# Shaping a minibinder against a Corynebacterium protein

The starting design was a 65-residue minibinder that rested two helices against a largely helical site on its target, the mycothiol-dependent maleylpyruvate isomerase metal-binding domain-containing protein from Corynebacterium. All structures and binding effects here are computed predictions, presumably reasonable guesses, and none was measured.

Target sequence: MPTLGRMSFSIAERARLVQSLLSVGPDAPTLCEGWTAHHLAAHLLIRERKLLATAGMFVPPLSGITDRAMASQLGRPFEDVVQEWGRGPRGAWKLIDKKVNVAEHFVHHEDVRRPQGMEARGFSTPEIAELYAALRTASAAFGQSSAVVELWPHGQLPIYAGDRHAAERVQIHGDVGELLLYTFGRPVLKLDFVGNEELVRRRSV

Starting design: MTPEEARSAYIGFSAFLKRSYRMHARMLAANDDEDDRKANIGFMIFNVEFLEELTDVYNNFMASQ

The binder's second helix made most of the contacts. Its D35 and D36, with D33 in the preceding loop, formed salt bridges to target K98 or K99. Binder K38, A39, I41, F43, I45 and F46 covered the hydrophobic target residues between A92 and V100, while binder F50, E53, L54 and V57 lay along target L51, L52 and A55. Outside this helix, binder M1 and A9 touched target P61, and binder F13 touched target V59.

## Variant 1: F46L

The binder substitution F46L greatly improved predicted binding. Midway along the second helix, phenylalanine had contacted target L51, A92, W93 and I96, and leucine kept all but L51. The contacts alone did not explain the gain, although a smaller hydrophobic side chain may have fitted more easily than a rigid ring. This variant became the baseline, the design on which further substitutions were made and judged.

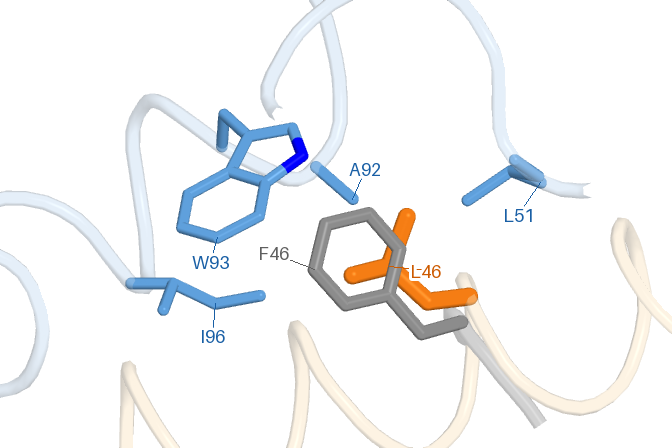
F46L beside target L51, A92, W93 and I96, with the old side chain gray, the new one orange and target residues blue. Each close-up shows one of several predicted models, with close polar atoms joined by dashes; a bond that most other predictions lack is treated as absent in the text.

## Variant 2: R19K

With R19K, predicted binding was essentially unchanged. This position on the first helix made no lasting contact with the target as either arginine or lysine, and the positive charge was preserved. The baseline kept R19.

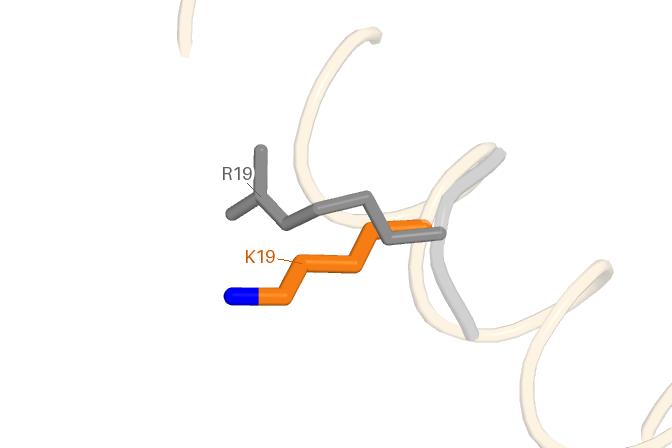
R19K, with no target residue near enough to be drawn.

## Variant 3: A39G

A39G came out far behind in the prediction. In the baseline, the alanine's backbone formed a hydrogen bond with that of target L95. Glycine only grazed target L95 and I96, and binder D35 stopped packing against target K99. Removing the methyl group probably cost both packing and helix stability, since glycine makes a backbone more flexible.

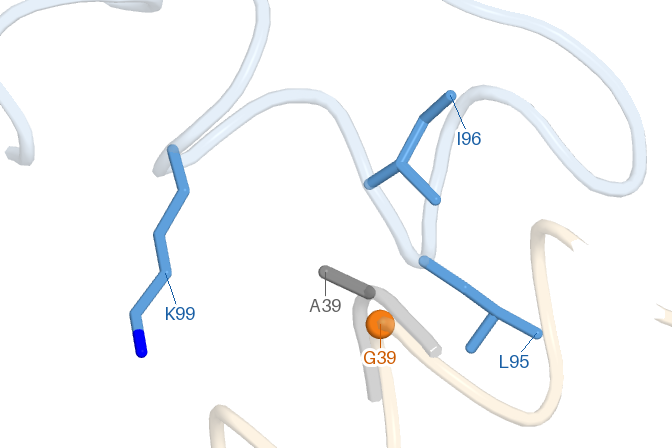
A39G near target L95, I96 and K99.

## Variant 4: M1Y and G42W

Combining M1Y with G42W made the modelled interaction much weaker. Binder M1 had rested on target P61, and G42, on the second helix, had lightly touched target A92, L95 and I96. The variant could not be placed on the target with confidence. Tryptophan may have been too large for the space over the glycine, but its effect could not be separated from that of the tyrosine.

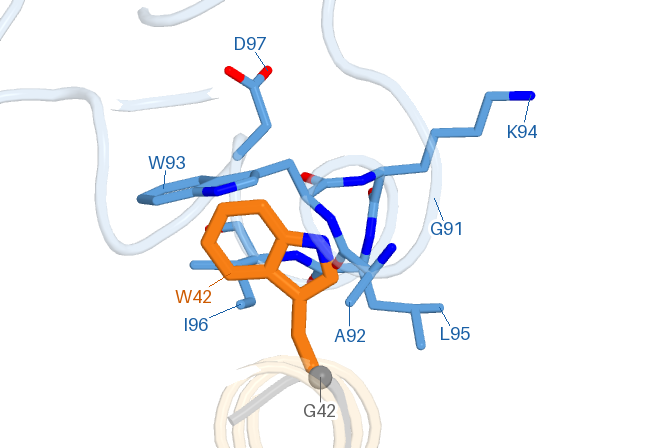
G42W, with the variant laid onto the earlier design's pose, beside target residues G91 through D97.

## Variant 5: F43V and E53K

Predicted binding was sharply reduced by F43V and E53K together. Both sat on the second helix, where valine kept the phenylalanine's contact with target I96 but lost target V100. Lysine reversed the charge at position 53 while still lying against target L51 and L52. New contacts from binder A9 to target P61 and binder F13 to target A55 did not compensate, and either substitution could have been responsible.

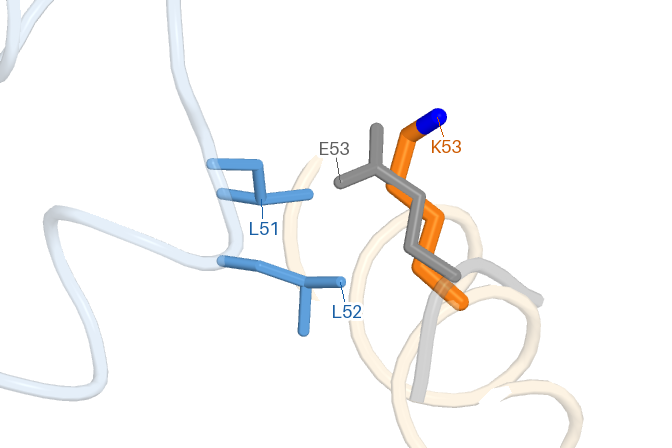
E53K alongside target L51 and L52.

## Variant 6: F13W

F13W was expected to hurt binding. On the first helix, both phenylalanine and tryptophan leaned on V59 in a target loop, so the larger ring gained no new partner. The contacts did not explain the decline.

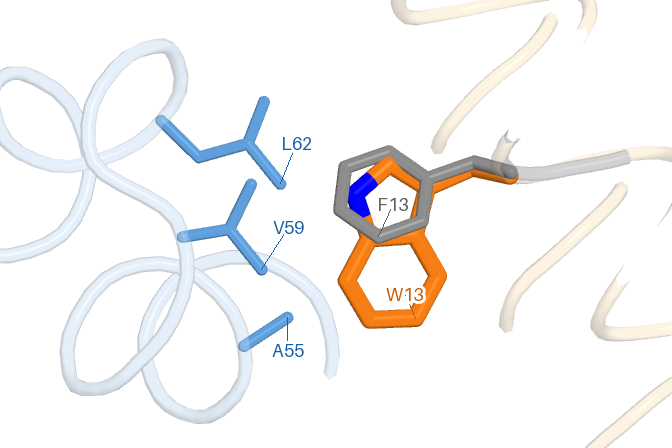
F13W with target A55, V59 and L62.

## Variant 7: G42Y

On its own, G42Y left the design far behind the baseline in the prediction. Glycine had sat close to target A92, L95 and I96, whereas tyrosine yielded no reliable bound arrangement. Taken with the tryptophan in variant 4, this suggested that the helix approached the target too closely here to admit an aromatic ring.

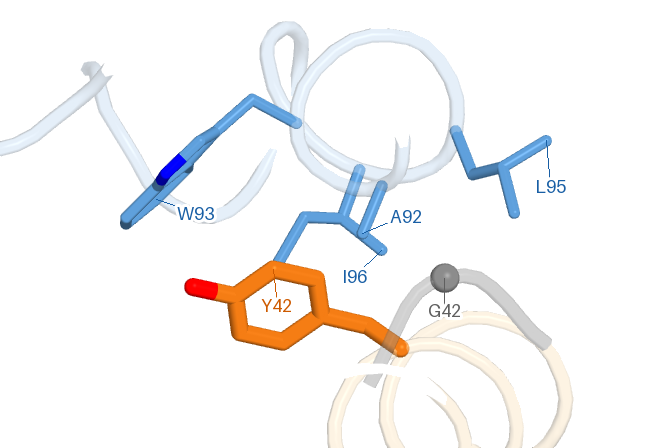
G42Y near target A92, W93, L95 and I96.

## Variant 8: L46F and F50M

The modelled interaction got weaker with L46F and F50M. Leucine had contacted target A92, W93 and I96, but the restored phenylalanine met only target L51. One helical turn away, methionine kept target L51 and A55 and lost L52. Binder A9 gained target P61, binder F13 gained target A55 and L62, and binder E53 lost target L51. Given variant 1, undoing the leucine was the likelier cause of the setback.

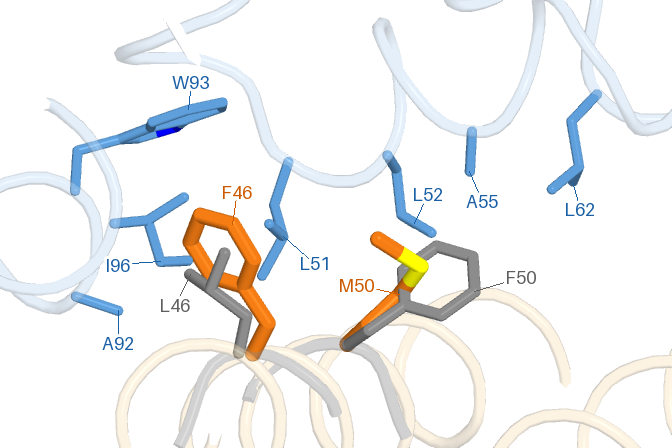
L46F and F50M among target L51, L52, A55, L62, A92, W93 and I96.

## Variant 9: F43A

F43A greatly reduced predicted binding. The phenylalanine ring had spanned target I96 and V100, while alanine only brushed I96. A methyl group was probably too small to cover this hydrophobic patch.

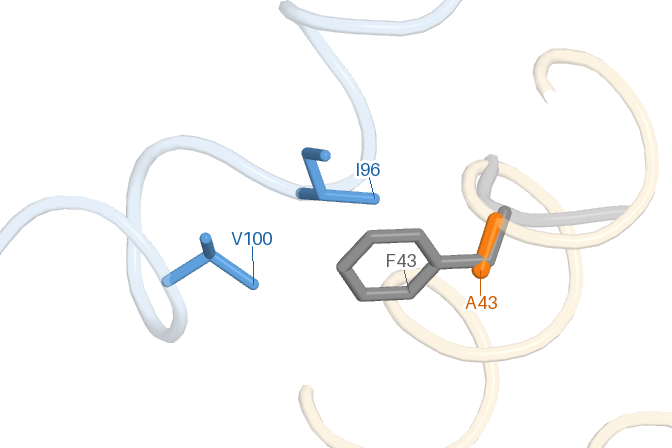
F43A facing target I96 and V100.

## Variant 10: F50K

With F50K, the modelled interaction became much weaker. Phenylalanine had covered target L51, L52 and A55, and lysine retained only L51. Binder E53 also lost target L51, although binder F13 gained target A55. A likely cost was placing a charged group, which prefers water, against a nonpolar surface.

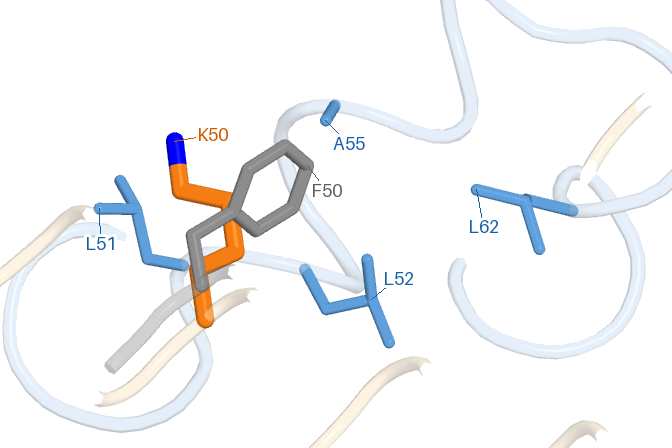
F50K beside target L51, L52, A55 and L62.

## Variant 11: D33T and E49D

The pair D33T and E49D came out far behind in the prediction. In the baseline, binder D33 made only glancing contact with target K99. Threonine made no steady contact, and binder D35 lost its packing against that lysine. On the second helix, position 49 skimmed target L51 before and after. Losing a negative charge near the lysine, or aspartate's lower preference for helices, may have mattered, but the small contact changes did not establish a cause.

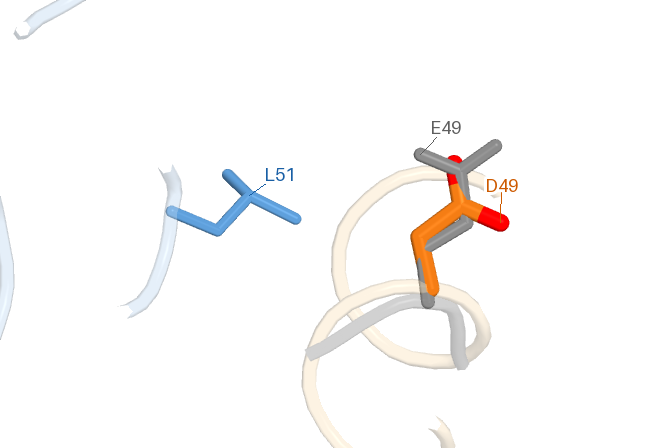
E49D next to target L51.

## Variant 12: F43M

Predicted binding was reduced by F43M, though less severely than by F43A. Methionine held target I96 but not V100, and binder M1 lost target P61. Valine, alanine and methionine had now all lost the contact with target V100, suggesting that the ring's breadth mattered. The baseline still carried only F46L.

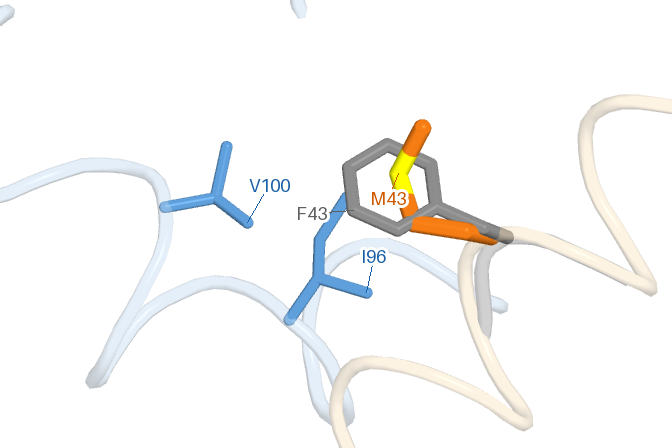
F43M with target I96 and V100.

## Variant 13: A39V and F50M

Together, A39V and F50M came out ahead in the prediction. Where alanine had made a backbone hydrogen bond to target L95, valine nestled against target I96, K99 and V100. Methionine again kept target L51 and A55 while giving up L52. As in variant 8, binder A9 gained target P61, binder F13 gained target A55 and L62, and binder E53 lost target L51.

Those shared shifts plausibly came from the methionine, while valine added hydrophobic surface near the start of the helix. Neither substitution was tested alone on this baseline, so the credit belonged to the pair. Both were carried into the new baseline.

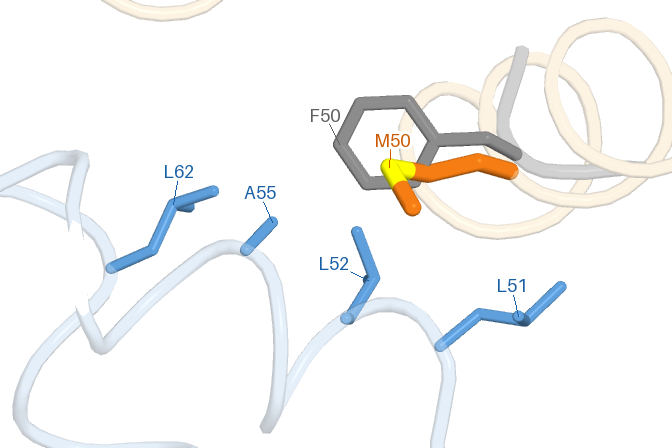
F50M near target L51, L52, A55 and L62.

## Variant 14: E49I

E49I was expected to hurt binding greatly. Glutamate had only skimmed target L51, yet with isoleucine the binder had no dependable placement. So slight a contact did not explain the loss. Isoleucine, like the aspartate tried earlier, may have suited this part of the helix less well than glutamate.

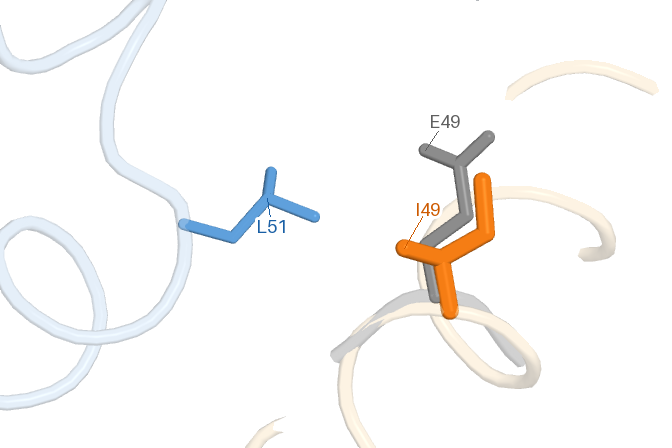
E49I, with the variant superimposed on the earlier design's pose, beside target L51.

## Variant 15: I11E and M50T

I11E with M50T left predicted binding about the same. Position 11, on the first helix, had no steady target contact in either form. Methionine had rested against target L51 and A55, whereas threonine only grazed target L51 and L52. Position 50 therefore seemed to tolerate a smaller neutral residue, unless the two substitutions offset each other. Neither was kept.

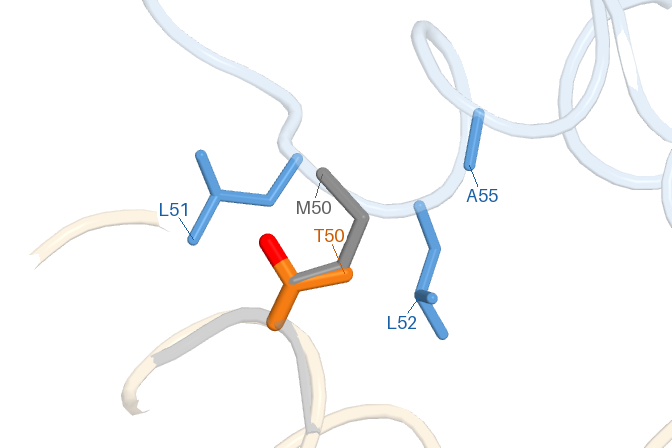
M50T beside target L51, L52 and A55.

## The final design and what the target wanted

The best design was variant 13, which carried A39V, F46L and F50M and came out far ahead of the start in the prediction.

Final design: MTPEEARSAYIGFSAFLKRSYRMHARMLAANDDEDDRKVNIGFMILNVEMLEELTDVYNNFMASQ

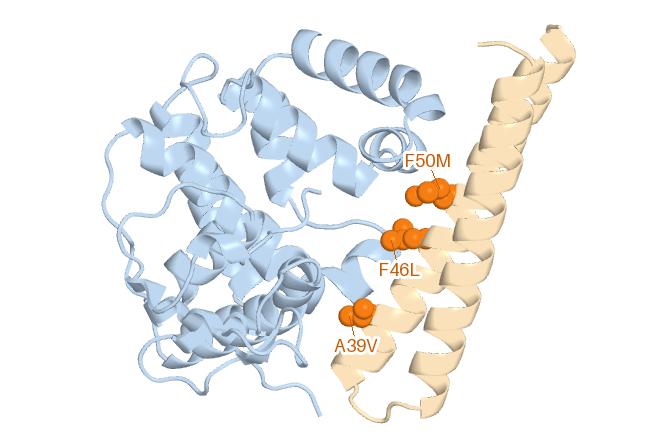
The final complex, with the target pale blue, the binder pale orange and the side chains that differ from the start as orange spheres.

The predictions favored a helix with a carefully sized hydrophobic face. On the binder, that meant phenylalanine at 43 to span target I96 and V100, leucine at 46 against target L51, A92 and W93, and glycine at the close approach of 42. Valine at 39 and methionine at 50 were favored as a pair. Around this core, binder F13 covered target A55, V59 and L62, while the binder's acidic D35 and D36 paired with target K98 and K99.

The predictions disfavored glycine at binder position 39, aromatic bulk at 42, smaller or more flexible residues at 43, lysine at 50 and tryptophan at 13. They also favored keeping glutamate at 49, even though it hardly met the target.